Target, a PPPDE domain-containing protein from Dothideomycetes: MSQNGNYFAVYVAVFEHKGGIFPGLSREFMRHSSIVVHVGDAAFDTYHVRGTPGIGLTYIYERYPRDPRSNTTSLLKMDFVAWVLKERYGELQQLAGGVVIQKNFQWNCQNWVRELLNAMVARGLITAGERDAAIARQQEAVCLAFTSESPNTAALHG

Starting binder: SSPEAKIRKLREQYEALKKIVENAKKKGVPKEAMEEVRKLAKEMFRDMVKDEDNPEVQRVFAEIMKQVDDLFDSYQ

All structures and binding effects here are predictions from modelled interfaces, not measurements.

## Design 1: Ala16Ile

Ala16, in the binder's first helix, rests against target Gln106. The predicted affinity of the Ala16Ile variant comes out about even with that of the parent, the best design so far. Isoleucine touches the same glutamine, while binder Met44 loses contact with target Leu57. Extra hydrocarbon seems to gain little beside this polar residue, and Ala16 stays.

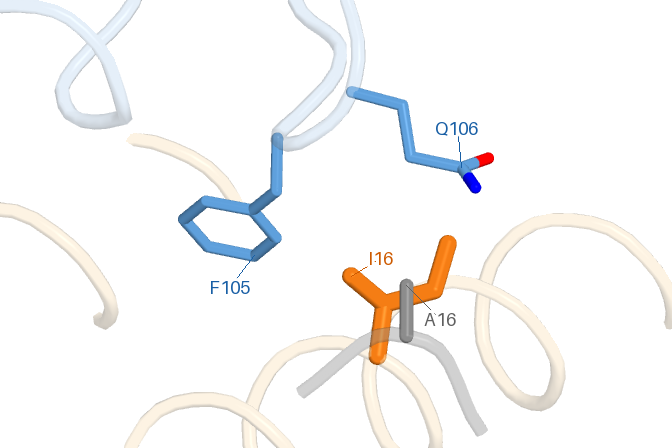
Ala16Ile beside target Phe105 and Gln106, with the old side chain in gray, the new one in orange and target residues in blue. Only one of the repeated predictions is pictured each time, with dashes for its possible hydrogen bonds; only those that persist from model to model count as bonds in the text.

## Design 2: Ala24Tyr + Val37Ile

Ala24 in helix 1 contacts target Pro23, and Val37 in helix 2 contacts target Phe22. The double variant probably binds less strongly than the parent and is dropped. It has no reliably modelled placement on the target. Tyrosine may crowd the space that alanine fits, but neither mutation is tested alone.

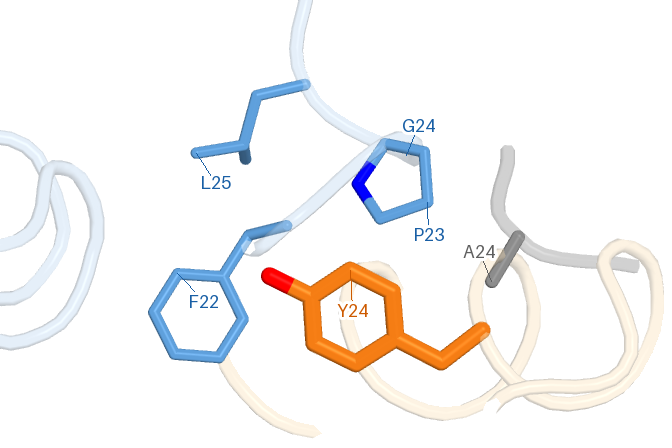
Ala24Tyr with target Phe22, Pro23, Gly24 and Leu25.

## Design 3: Ile20Met + Met44Leu

Ile20 in helix 1 lies against target Gly24, Leu25 and Phe105; Met44 in helix 2 meets target Leu57, Lys103, Asn104 and Phe105. Per the model, Ile20Met + Met44Leu probably impairs recognition of the target, and the parent stands. The binding arrangement becomes uncertain. Both replacements are hydrophobic, suggesting that shape matters at one or both sites.

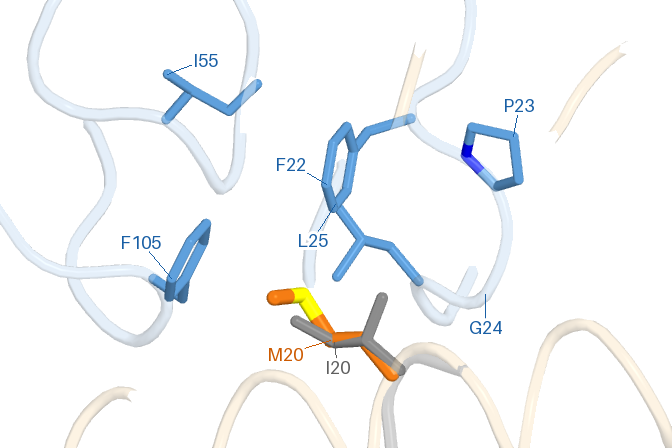
Ile20Met with target Phe22 to Leu25, Ile55 and Phe105.

## Design 4: Asp47Glu

Asp47 in helix 2 forms a salt bridge with target Lys103. With Asp47Glu installed, the design is expected to be a superior binder, and it becomes the parent. Glutamate lies against Lys103 and also reaches target Leu57, although the salt bridge disappears. The additional methylene may provide packing that outweighs an exposed ion pair.

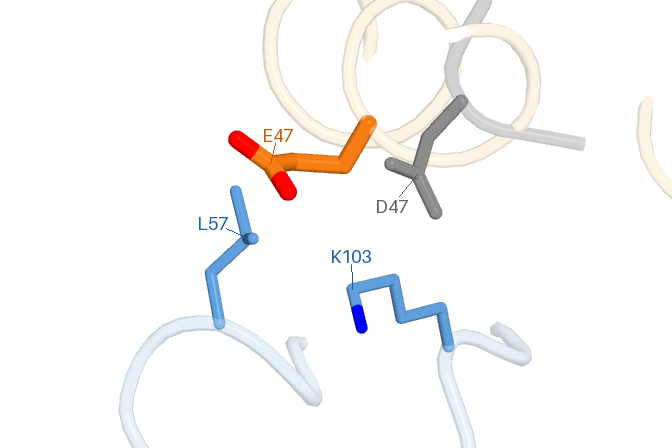
Asp47Glu with target Leu57 and Lys103.

## Design 5: Ala33Thr + Val37Tyr

Both sites are in helix 2, where Ala33 has no consistent target contact and Val37 now touches target Phe22 and Pro23. The double variant's predicted binding far outperforms the parent's, and both mutations are carried forward. Thr33 meets Pro23, Tyr37 adds target Ile55 to valine's partners, and binder Met44 picks up target Asn104. The aromatic ring plausibly bridges two hydrophobic patches, though this comparison cannot apportion the gain.

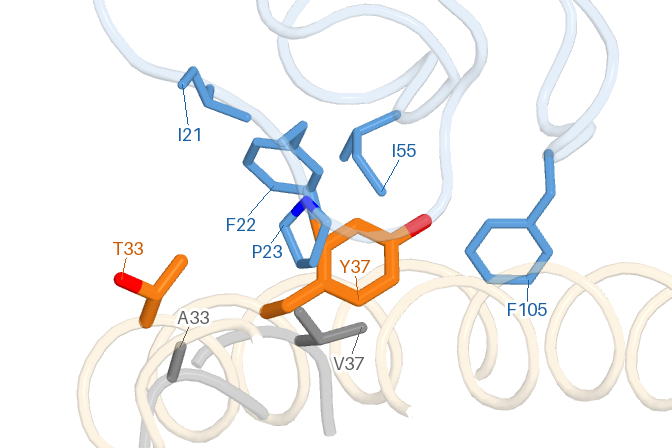
Val37Tyr and Ala33Thr with target Ile21, Phe22, Pro23, Ile55 and Phe105.

## Design 6: Met44Ile

In the new parent, Met44 spans target Ile55 to Leu57 and Lys103 to Phe105. The modelled affinity of the Met44Ile variant comes out far behind, so methionine stays. Isoleucine keeps Ile55, Leu57 and Phe105 but loses Gly56, Lys103 and Asn104. Binder Gln13 also trades its hydrogen bond with target Asn104 for one with Gln106, and binder Met48 leaves Lys103. A shorter, branched side chain probably cannot reach across both target segments.

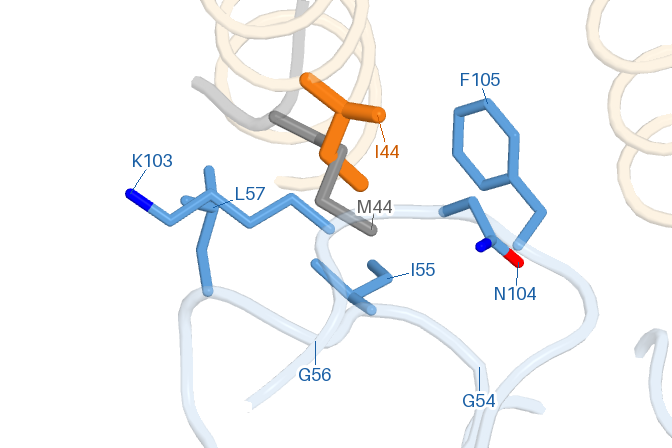
Met44Ile with target Gly54 to Leu57 and Lys103 to Phe105.

## Design 7: Ile20Arg

Ile20 now contacts target Gly24 and Leu25. The Ile20Arg variant probably binds far less strongly and is discarded. Arginine keeps Leu25 and hydrogen-bonds to the backbone of target Phe105, and binder Glu47 gains a salt bridge with target Lys103, but the Gly24 contact goes. These polar gains apparently fail to replace isoleucine's close fit.

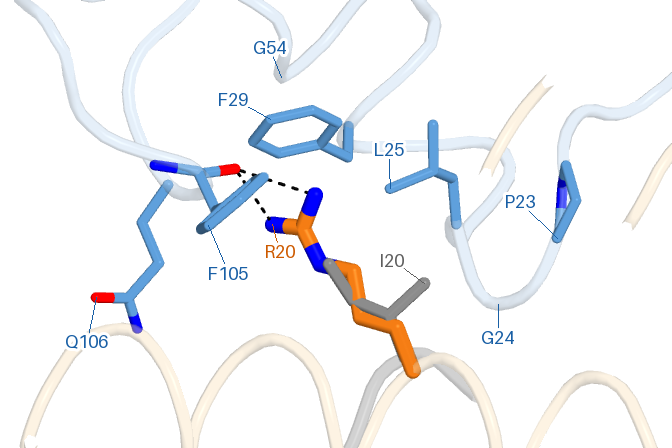
Ile20Arg with nearby target residues, including Gly24, Leu25 and Phe105.

## Design 8: Lys9Gln + Met44Arg

Lys9 in helix 1 only grazes target Lys103, whereas Met44 sits between the target's Ile55 and Phe105 segments. Per the model, Lys9Gln + Met44Arg probably impairs recognition severely, and neither is kept. No dependable complex emerges. Placing a positive charge among hydrophobic residues and near Lys103 is a likely cause, although Lys9Gln may contribute.

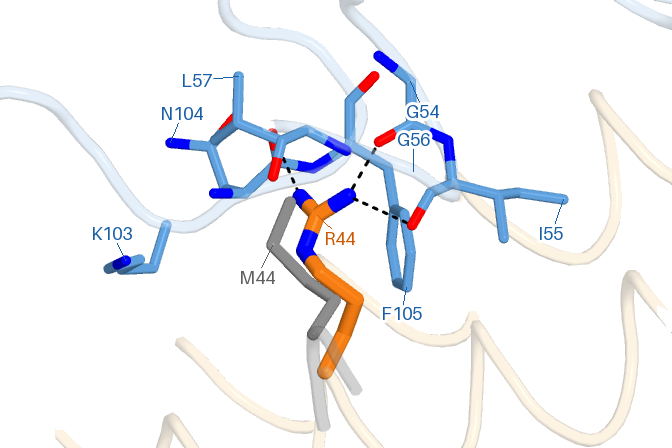
Met44Arg with target Gly54 to Leu57 and Lys103 to Phe105.

## Design 9: Asn23Thr + Met48Ile

Asn23 in helix 1 touches target Gly24, and Met48 in helix 2 lies against target Lys103. With both mutations installed, the design is predicted to be an inferior binder and is set aside. Thr23 retains Gly24, but Ile48 scarcely reaches Lys103. Binder Lys9 gains contact with that lysine, while Met44 loses target Leu57. Reduced reach at position 48 may be responsible, or the lower helix propensity of a β-branched residue such as threonine.

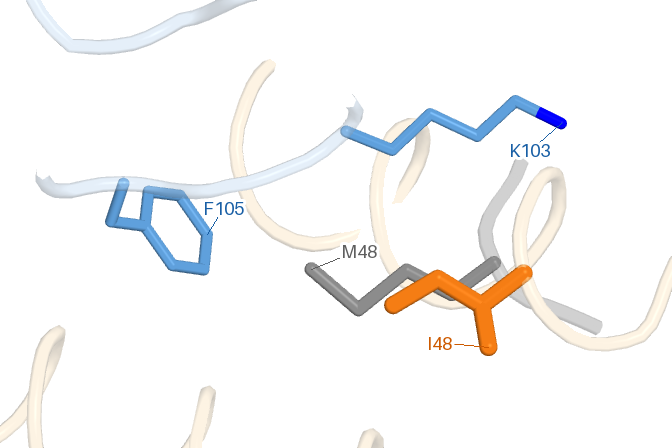
Met48Ile with target Lys103 and Phe105.

## Design 10: Lys27Arg

Lys27 in helix 1 hydrogen-bonds to the backbone of target Leu25. The Lys27Arg variant's computed binding roughly parallels the parent's, so lysine remains. Arginine makes the same bond, suggesting that either long, basic donor serves.

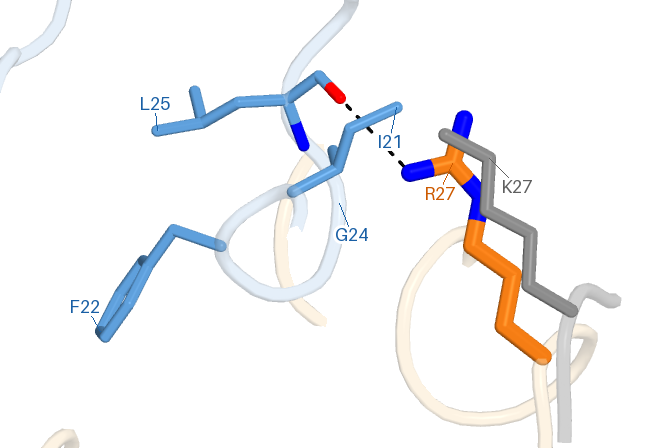
Lys27Arg with target Ile21, Phe22, Gly24 and Leu25.

## Design 11: Tyr37Val

This mutation restores the original valine, leaving Thr33 in place, where Tyr37 contacts target Phe22, Pro23 and Ile55. The variant's predicted affinity comes out behind the parent's, and tyrosine is retained. Valine touches only Pro23, although binder Asn23 regains a hydrogen bond to the target's Gly24 backbone. Tyrosine therefore appears to supply at least part of the gain in design 5, presumably through its reach.

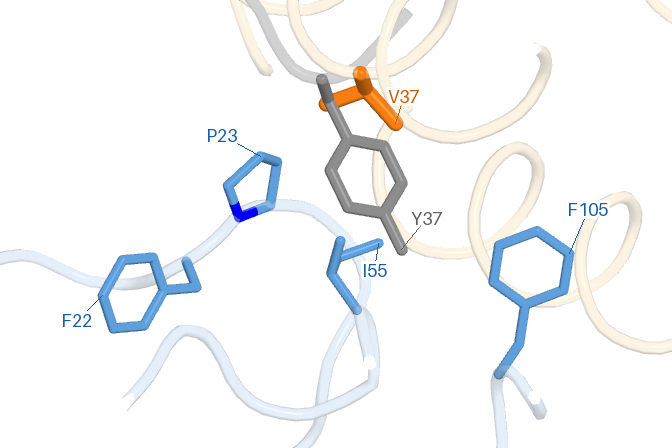
Tyr37Val with target Phe22, Pro23, Ile55 and Phe105.

## Design 12: Phe45Val

Phe45 in helix 2 rests on target Phe105. The Phe45Val variant probably binds about as strongly as the parent, which is left unchanged. Valine maintains the contact, so an aromatic ring seems unnecessary here.

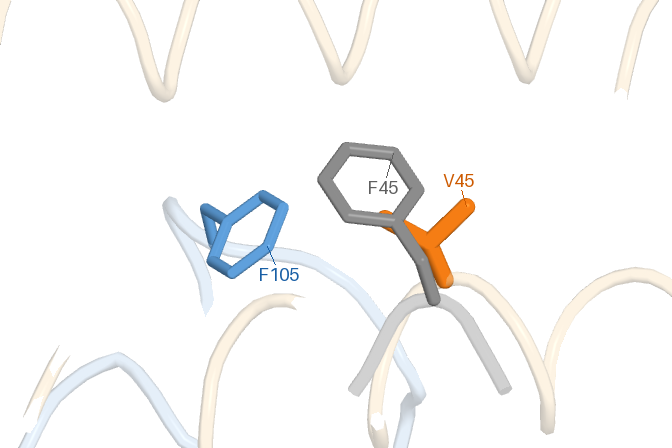
Phe45Val with target Phe105.

## Design 13: Ile20His + Thr33Ile

Ile20 contacts target Gly24 and Leu25, and Thr33 contacts target Pro23. Per the model, Ile20His + Thr33Ile probably impairs recognition greatly, and the pair is rejected. His20 touches Leu25 and Phe105 but not Gly24, Ile33 leaves Pro23 and merely brushes target Ile21, and binder Leu40 loses target Ile55. A flat, polar ring may fit poorly at position 20, but the two effects are not separated.

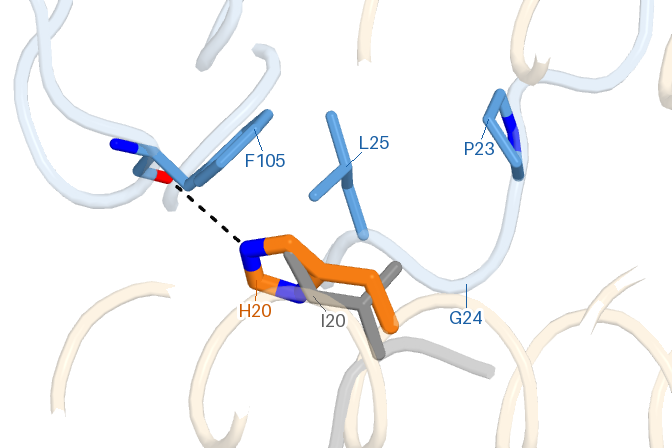
Ile20His with target Pro23, Gly24, Leu25 and Phe105.

## Design 14: Ile20Leu

This mutation replaces Ile20, against target Gly24 and Leu25, with its isomer. With Ile20Leu installed, the design is expected to be a far inferior binder, so isoleucine stays. Leucine touches the same residues, leaving the loss unexplained by contacts. The site may need isoleucine's particular β-branched shape, which every replacement tried lacks.

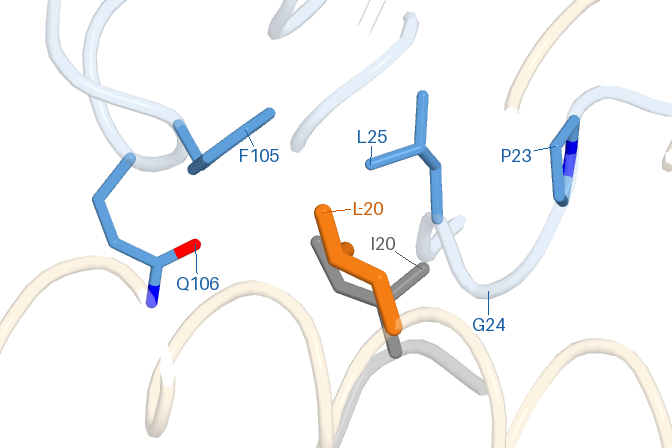
Ile20Leu with target Pro23 to Leu25, Phe105 and Gln106.

## Design 15: Glu43Ala

Glu43 in helix 2 makes only marginal contact with target Leu57. The Glu43Ala variant's predicted binding outperforms the parent's, and the mutation is carried forward. Alanine's contact is equally marginal, so packing does not account for the gain. It may help by stabilizing the helix or by removing a charge near the hydrophobic leucine.

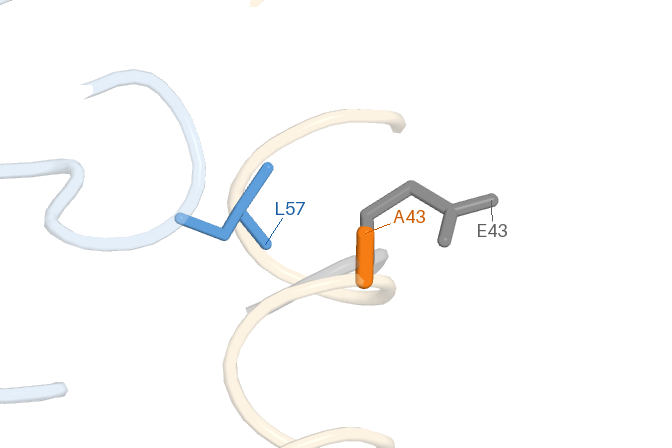
Glu43Ala with target Leu57.

## Design 16: Phe45Ala

This mutation trims Phe45, which contacts target Phe105, to a methyl side chain. The modelled affinity of the Phe45Ala variant comes out far behind the parent's, and phenylalanine stays. The variant cannot be placed reliably on the target. Since valine is tolerated, the position seems to need some hydrophobic bulk, either to cover Phe105 or to support the binder's fold.

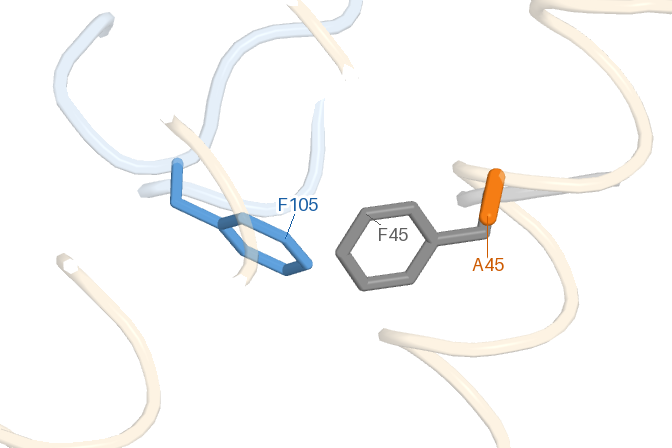
Phe45Ala, overlaid on the parent's pose, with target Phe105.

## Best design and target preferences

The best design overall is design 15, which carries Ala33Thr + Val37Tyr + Glu43Ala + Asp47Glu. It is predicted to bind far more strongly than the starting binder, through a confidently modelled interface.

Final binder: SSPEAKIRKLREQYEALKKIVENAKKKGVPKETMEEYRKLAKAMFREMVKDEDNPEVQRVFAEIMKQVDDLFDSYQ

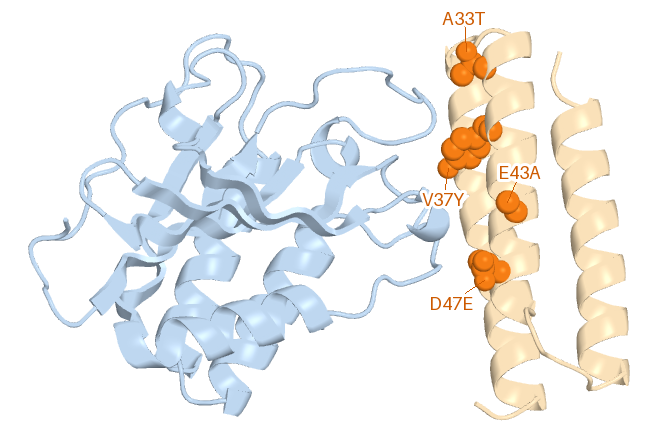
The final complex, with the target in pale blue, the binder in pale orange and side chains that differ from the start as orange spheres.

The predictions favor a closely fitted, largely hydrophobic face covering target Pro23 to Leu25, Ile55 to Leu57 and Lys103 to Gln106. Binder Leu17, Ala41, Met44 and Phe45 surround target Phe105, while Gln13 hydrogen-bonds to its backbone and to Asn104.

On the binder, the predictions favor isoleucine at 20 and long, flexible methionine at 44. Tyrosine is preferred at 37, where it joins Leu40 against target Ile55; its contacts with Phe22 and Pro23, like that of Thr33, do not persist in the final model. Position 45 needs a hydrophobic side chain larger than alanine. Glutamate is preferred to aspartate at 47, and alanine to glutamate at 43, whereas 16 accepts alanine or isoleucine and 27 lysine or arginine. The changes to avoid are charge at 20 and probably 44, a shorter branched side chain at 44, and seemingly conservative swaps such as leucine at 20.